Nanobody mutations against a thioredoxin-like fold protein

The target is a thioredoxin-like fold domain-containing protein from Candidatus Woesearchaeota, or possibly one domain of it. The binder is a 119-residue nanobody.

Target sequence: MIKSYKLFFTPMCPNCPSVKEFMKTQGMEGKEIDATSDEGIEEARKYEVMSVPTVLFFDEKGELIGRANNIEEVKRLIENKSLADVGKA

Starting nanobody: QVQLQESGGGLVQPGGSLRLSCAASGFIFDNYYMSWVRQAPGEGREWVSTINGDGDTTYYADSVKGRFTIARDNVKNTLYLLMDSLKSDDTAVYYCARVGPKTWFVDYWGQGTQVTVSS

In silico complex, binder last:
């Protein structure tokens, strides 16, 4: 069960605004992490985020249970509430 | 081997204009999107503008739209930021940044040039 998300973006990323807007419509707790900042790039390295946009999904225990790199993968992960291994790191 | 060197910063009055330059070397310049990113004292980095490799597509932060112009000269391997109608809020160190073509992260940063807008 998805409890929260982390959305990694950079302002120069042309595909990031659509993912950001979509995540806002989902009513899900989450953070938007700007990977141009020192804190943001360090967080990206922690989860081996190699490109943006990237959305990480977490369960209520804080375990990473899904990873998506574009809007279509994000939509599939959210619609599939079972969250079996699609893009899981 | 990749080098990005900014210049053209300085002290300017509100309403004034300034042109920043960034000399690039060590890579095929026109293969890369290039950006300007700024950092005011005590604040995080704020993206300013991005230009594609050919120079025909440009992007701007809302805070600078209509006042700043990004440009590039692919013969001289130089990135520019033309800043008009400067405000005190534009005071910052301005960084030239190379954008990774697959990642959309900044993969190389310049050393920065200081722009100070004071009344």
């Amino acid at each position: 069960m998805i409890k929260s998300y982390k959305l990694f973006f950079t302002p120069m990323c042309p595909n990031c605004p659509s993912v950001k807007e979509f995540m806002k419509t989902q009513g899900m707790e989450g953070k938007e992490i700007d990977a141009t900042s020192d804190e943001g790039i360090e967080e990206a390295r922690k989860y081996e985020v190699m490109s943006v946009p990237t959305v990480l999904f977490f369960d209520e225990k804080g375990e990473l249970i899904g990873r998506a790199n574009n809007i279509e993968e994000v939509k599939r992960l959210i619609e599939n509430k079972s969250l079996a291994d699609v893009g899981k790191a | 081997q990749v080098q990005l060197q900014e210049s053209g910063g300085g002290l300017v009055q509100p309403g004034g204009s300034l042109r920043l330059s960034c000399a690039a070397s060590g890579f095929i310049f026109d293969n890369y999107y290039m950006s300007w990113v700024r950092q005011a004292p005590g604040e995080g980095r704020e993206w300013v503008s991005t230009i594609n490799g050919d120079g025909d597509t440009t992007y701007y932060a809302d805070s600078v739209k209509g006042r700043f112009t990004i440009a590039r000269d692919n013969v001289k391997n130089t990135l520019y930021l033309l800043m008009d109608s400067l405000k005190s809020d534009d005071t910052a160190v301005y960084y030239c940044a190379r954008v990774g073509p697959k990642t959309w992260f900044v993969d190389y940063w310049g050393q920065g040039t200081q722009v100070t807008v004071s009344s």

The site consists mostly of three target loop segments, Thr10 to Pro14, Ala35 to Ser37 and Val49 to Val52, joined by the helical residues Asp38 and Ile41. The starting nanobody meets it mainly through CDR3, its third binding loop. In addition, its CDR2 residue Thr50 rests on target Met12, while in its framework Trp47 lies against target Pro11 and Arg45 forms a salt bridge with target Asp38.

Numbering runs sequentially along each chain and follows no antibody scheme. All structures and outcomes here are computed predictions, and real binding may differ.

1. Does the V99E, T103R, W104F candidate improve predicted binding over the starting design? No, it is a large regression. Beforehand, these CDR3 residues cover target Met12 to Pro14, Ser51 and Val52; afterwards, the nanobody cannot be placed reliably. A charge beside nonpolar Met12 may be costly, but the three mutations cannot be separated.

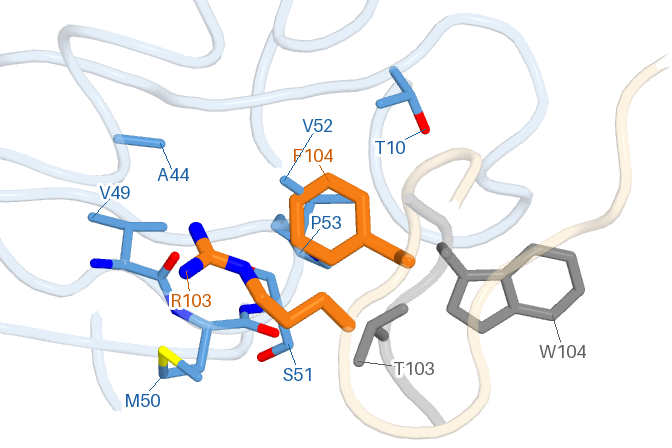
W104F and T103R, overlaid on the earlier pose, with old side chains gray, new ones orange and target residues, including Thr10, Ser51 and Val52, blue. Dashes in these pictures mark polar contacts in a single prediction; a bond that most other predictions lack is treated as absent in the text.

2. Is the V99I candidate predicted to bind more strongly than the best design so far? No, more weakly. Val99 in CDR3 sits against target Met12, and with isoleucine the binding position becomes uncertain. Both side chains are nonpolar and branched, so the extra carbon may simply lack room.

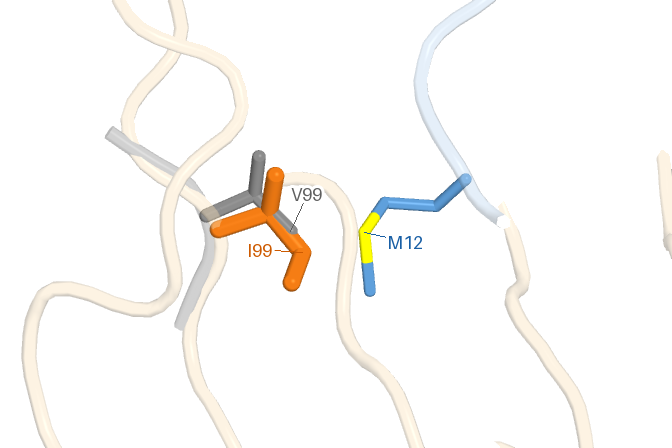
V99I beside target Met12.

3. Is predicted binding diminished in the W104L candidate? Yes, greatly. Trp104 in CDR3 lies across target Met12, Cys13 and Pro14 and makes a backbone hydrogen bond with Thr10. Leucine yields no dependable arrangement, which suggests that a smaller aliphatic group cannot replace a broad ring on this loop.

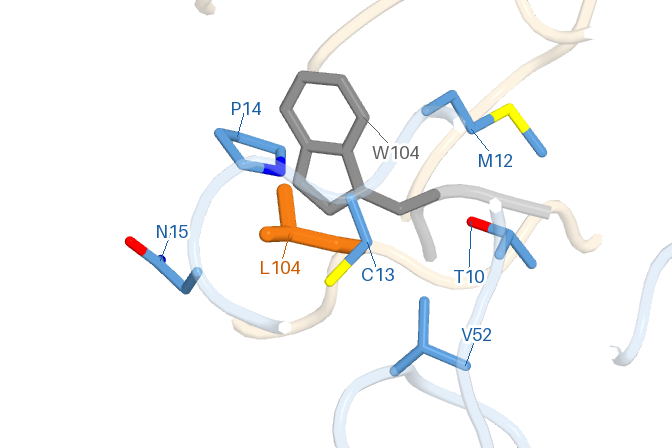
W104L near target Thr10, Met12, Cys13 and Pro14.

4. Does V99M represent an improvement in modelled binding? No, a large regression. Valine's contact with target Met12 gives way to an unresolved interface. Methionine is also nonpolar but longer and more flexible, so this position seems to prefer a compact side chain.

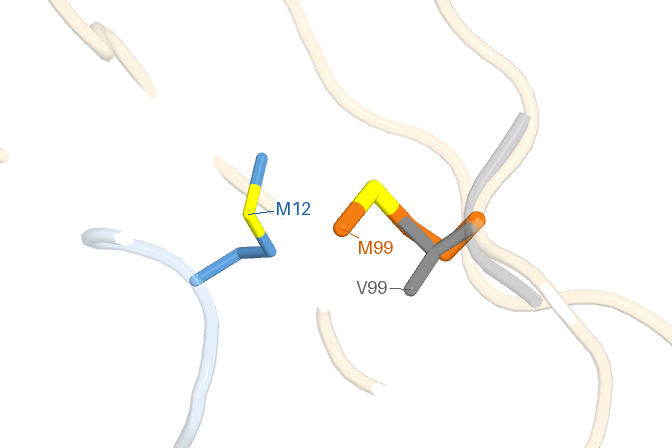
V99M, overlaid on the earlier pose, beside target Met12.

5. Is the V99M, F105D candidate expected to be a stronger binder than the best design so far? No, a far weaker one. Phe105 in CDR3 ordinarily nestles among target Ala35, Ile41 and Val49 to Val52, whereas this candidate has no trustworthy placement. Aspartate probably suits that largely nonpolar patch poorly, though V99M is already very damaging alone.

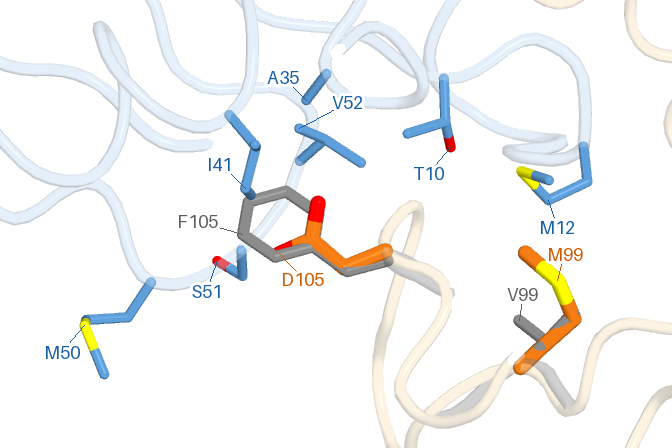
F105D and V99M on the earlier pose, near target Met12, Ala35, Ile41 and Met50.

6. Is computed binding diminished by S35K, V99L and W104L together? Yes, severely. Ser35 in CDR1 only grazes target Met12, which Val99 and Trp104 contact more fully, and the new contacts cannot be assigned. Lysine and Leu99 may crowd that methionine, but W104L could account for the loss by itself.

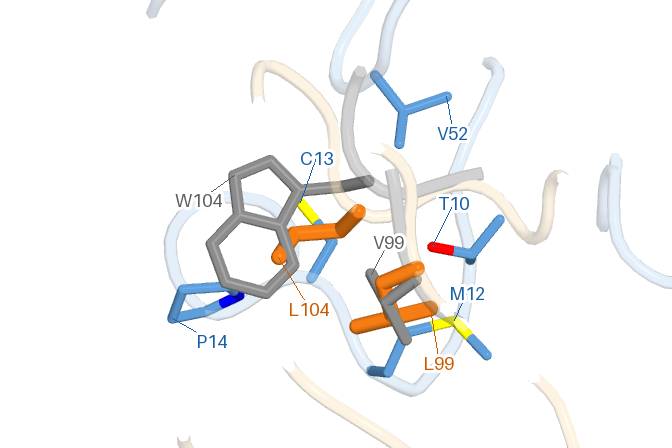
W104L and V99L on the earlier pose, near target Met12, Cys13 and Pro14.

7. Does the G100D, W104L candidate improve predicted binding? No, it is a regression. Gly100 in CDR3 has no lasting target contact, and the mutated loop's position is unclear. The loss is milder than with W104L alone, so aspartate may partly compensate, although the contacts do not show how.

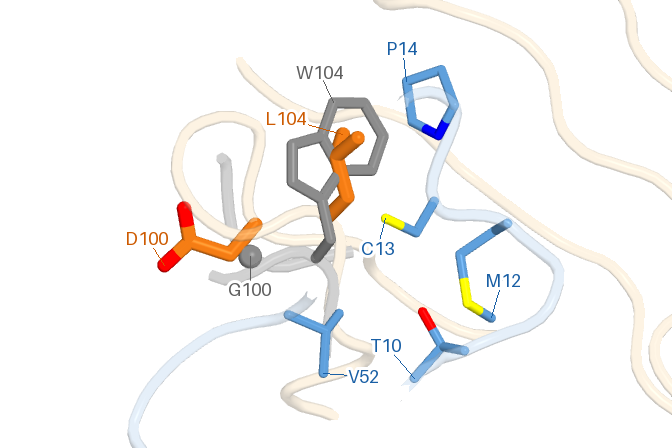
W104L and G100D on the earlier pose, near target Thr10, Met12 and Pro14.

8. Is the V99I, F105Y candidate modelled as a stronger binder than the best design so far? No, as a weaker one. Tyrosine adds a hydroxyl to the ring that meets target Val49 to Val52, and no reliable complex emerges. V99I alone gives a similar outcome, so tyrosine offers no evident rescue and its own effect remains unclear.

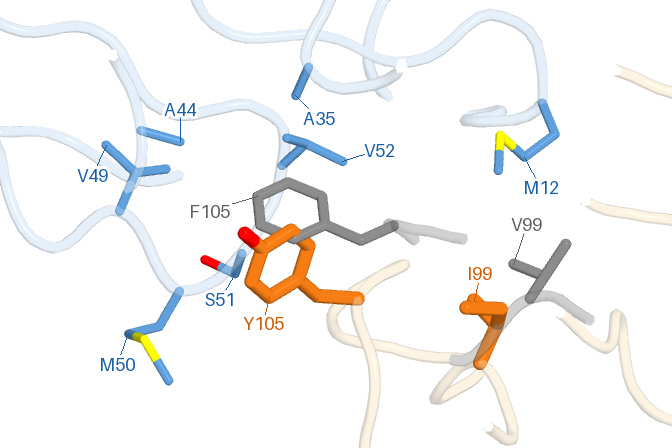
F105Y and V99I near target Met12, Ala35 and Val49 to Val52.

9. Is predicted binding diminished in the T103M, W104F candidate? Yes, greatly. Thr103 in CDR3 leans on target Ser51 and forms a backbone-to-backbone hydrogen bond with Val52, while Trp104 covers the target's Met12 loop. Neither replacement can be located with confidence. Losing threonine's polarity, shrinking the ring, or both could be responsible.

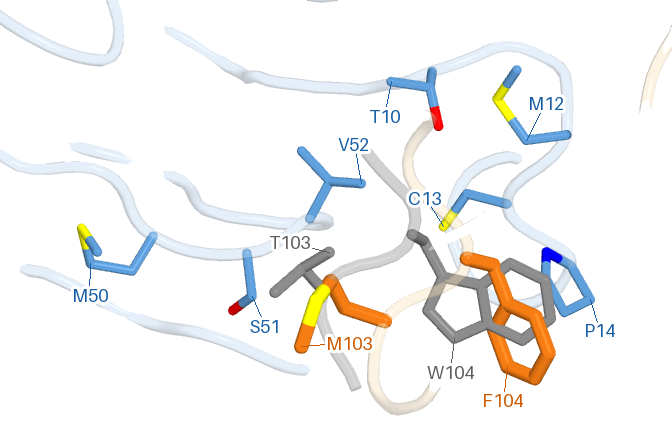
W104F and T103M on the earlier pose, near target Met12, Pro14, Ser51 and Val52.

10. Do S35D, T103I and V106P improve computed binding? No, they bring a large regression. Binder Ser35 and CDR3 residue Val106 only brush target Met12, while Thr103 pairs with target Val52; the mutated interface is uncertain. Proline restricts the backbone and could distort CDR3, but the added charge and lost hydroxyls are also plausible causes.

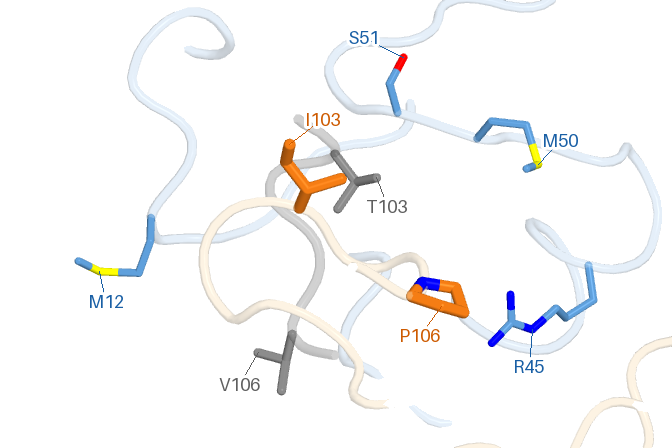
T103I and V106P near target Met12, Met50 and Ser51.

11. Is the K102T, T103V candidate predicted to bind more strongly than the best design so far? No, far more weakly. Lys102 in CDR3 just reaches target Ser51, where Thr103 makes fuller contact. The candidate finds no convincing placement, and this pair alone cannot distinguish the loss of lysine's charge from the change next door.

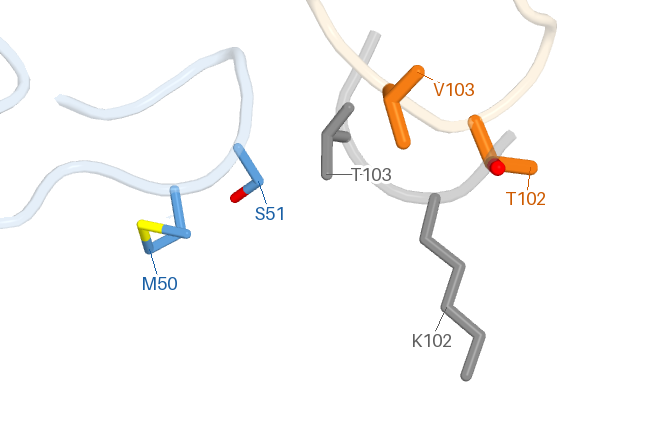
T103V and K102T beside target Met50 and Ser51.

12. Is modelled binding diminished by T103V alone? Yes, greatly. Valine has nearly threonine's shape, with a methyl replacing the hydroxyl, yet the pairing with target Ser51 and Val52 is no longer dependable. The hydroxyl may support the loop's shape or suit its polar surroundings. The hydrogen bond to Val52 offers no direct explanation, since it uses only backbone atoms.

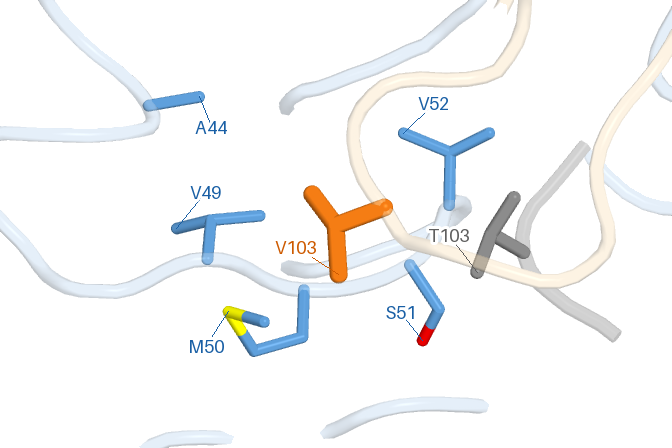
T103V on the earlier pose, beside target Val49 to Val52.

13. Does T103Q represent an improvement in predicted binding? No, a regression. Threonine's fit against target Ser51 is replaced by an uncertain arrangement. Glutamine costs less than valine, which is consistent with polarity helping here, though its longer side chain may fit less neatly than threonine's.

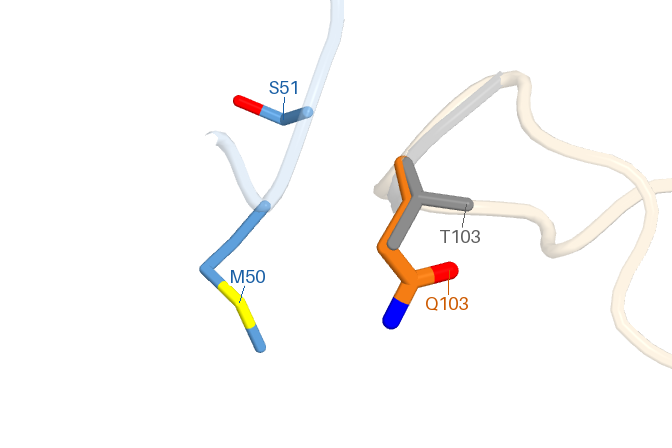
T103Q beside target Met50 and Ser51.

14. Is the T103H, W104H, F105Q candidate expected to bind more strongly than the best design so far? No, far more weakly. The original trio bridges the target's Met12 and Val52 loops, and the replacements have no reliable position. Removing so much nonpolar surface probably hurts, but no single mutation can be blamed.

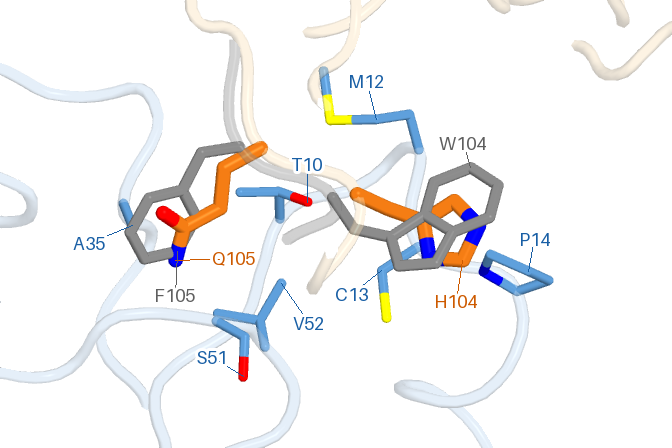
W104H and F105Q on the earlier pose, near target Met12, Pro14, Ala35 and Val52.

15. Is predicted binding diminished in the Y59I, V106I candidate? No, it is enhanced, and both mutations are carried forward. In CDR2, Tyr59 has no consistent contact, whereas Ile59 meets target Met12. In CDR3, Ile106 turns valine's glancing touch into packing against target Met12 and Thr36. Binder Phe105 loses target Ile41, but fuller nonpolar enclosure of Met12 may outweigh that. Either mutation could supply the gain.

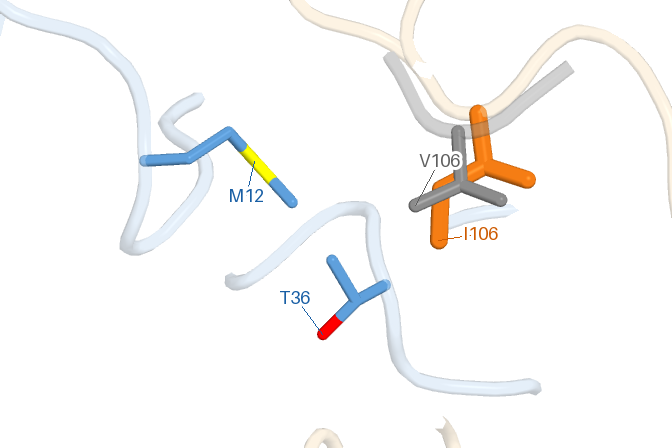
V106I beside target Met12 and Thr36.

16. Does W104L improve computed binding when added to this updated design? No, it is again a large regression. Tryptophan's coverage of target Met12 to Pro14 gives way to an unsettled interface. The two new isoleucines apparently cannot make up for the missing ring.

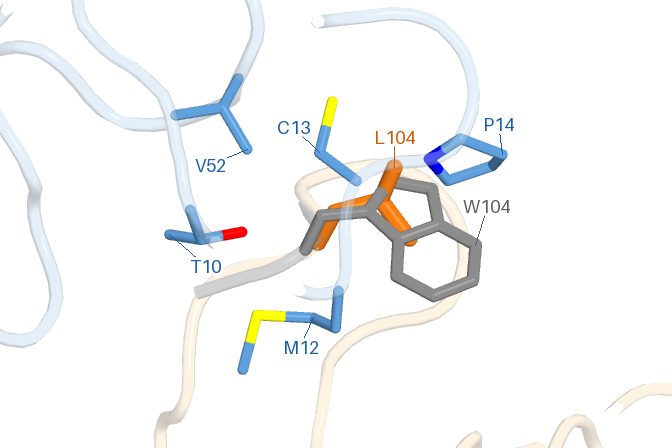
W104L near target Thr10, Met12, Cys13 and Pro14.

17. Is the K102R, W104Y, F105L candidate predicted to be a stronger binder than the best design so far? Yes, far stronger, and all three mutations are carried forward. Arg102 gives up lysine's faint contact with target Ser51. Tyr104 keeps the backbone hydrogen bond with target Thr10 and still covers Met12 to Pro14, as another aromatic ring plausibly can. Leu105 holds target Met50 to Val52 but releases Ala35 and Val49. A smaller residue may let CDR3 seat more comfortably, though the contacts do not explain so large a gain.

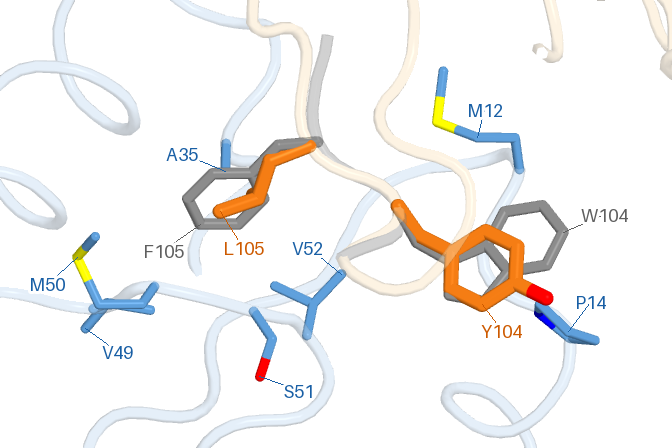
F105L and W104Y near target Met12, Pro14 and Val49 to Val52.

18. Is modelled binding diminished by Y104W? No, it is enhanced, and tryptophan is kept. Both rings contact the same target residues, Thr10 and Met12 to Pro14, while binder Arg45 loses a backbone hydrogen bond with target Asp38. The broader ring may cover the loop better. This also suggests that the previous gain comes from K102R, F105L or both.

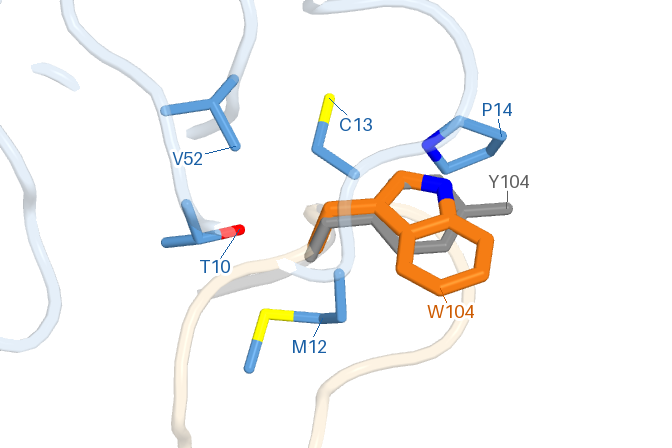
Y104W near target Thr10, Met12, Cys13 and Pro14.

19. Does the T50L, W104S, L105N candidate improve predicted binding? No, it is a large regression, and the nanobody sits differently. In CDR2, position 50 moves from target Met12 to Thr36. Ser104 leaves the Met12 loop for target Thr36 and Ser37, making a backbone hydrogen bond with Thr36. Asn105 merely skims target Pro11 instead of holding Met50 to Val52. Small polar residues probably cannot anchor CDR3 as before, though T50L may contribute too.

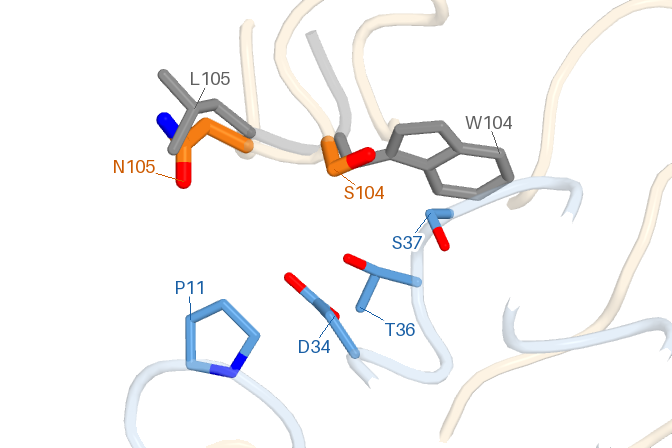
W104S and L105N, with the old binder overlaid on the new pose, near target Pro11, Thr36 and Ser37.

The best design overall is candidate 18, which differs from the start by Y59I, K102R, F105L and V106I. Its predicted binding is far better, and its interface is modelled with confidence.

Final nanobody: QVQLQESGGGLVQPGGSLRLSCAASGFIFDNYYMSWVRQAPGEGREWVSTINGDGDTTIYADSVKGRFTIARDNVKNTLYLLMDSLKSDDTAVYYCARVGPRTWLIDYWGQGTQVTVSS

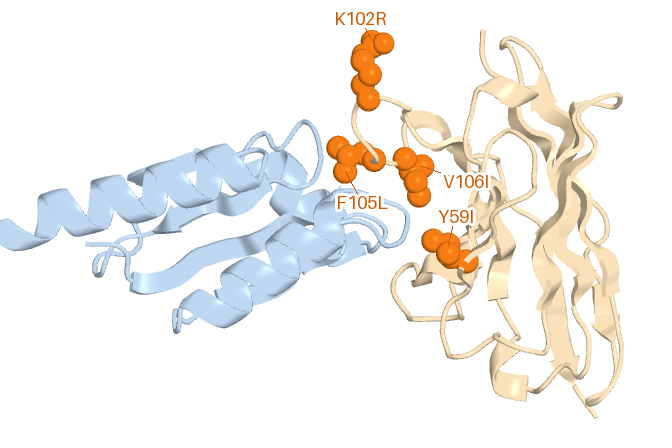
The whole final complex, with the target pale blue, the binder pale orange and side chains that differ from the start as orange spheres.

What does this target want from a binder? The predictions favor surrounding target Met12 with compact, mostly nonpolar side chains, namely binder Thr50, Ile59 and Val99. They also favor a broad aromatic ring at binder position 104 across target Met12 to Pro14, with tryptophan ahead of tyrosine. Small, polar Thr103 pairs its backbone with target Val52, nonpolar Leu105 covers target Met50 to Val52, and Ile106 ends up against target Thr36. Binder Arg102 makes no steady contact, and its contribution is unresolved. From the framework, Trp47 rests on target Pro11 and Thr36, while Gln39 and Arg45 meet target Asp38 with a hydrogen bond and a salt bridge, respectively.

On the binder, the predictions disfavor enlarging Val99, replacing Thr103 even with similarly shaped valine, and trading Trp104 for leucine. Aspartate, asparagine or glutamine at position 105 also looks best avoided, although each appears only alongside other mutations.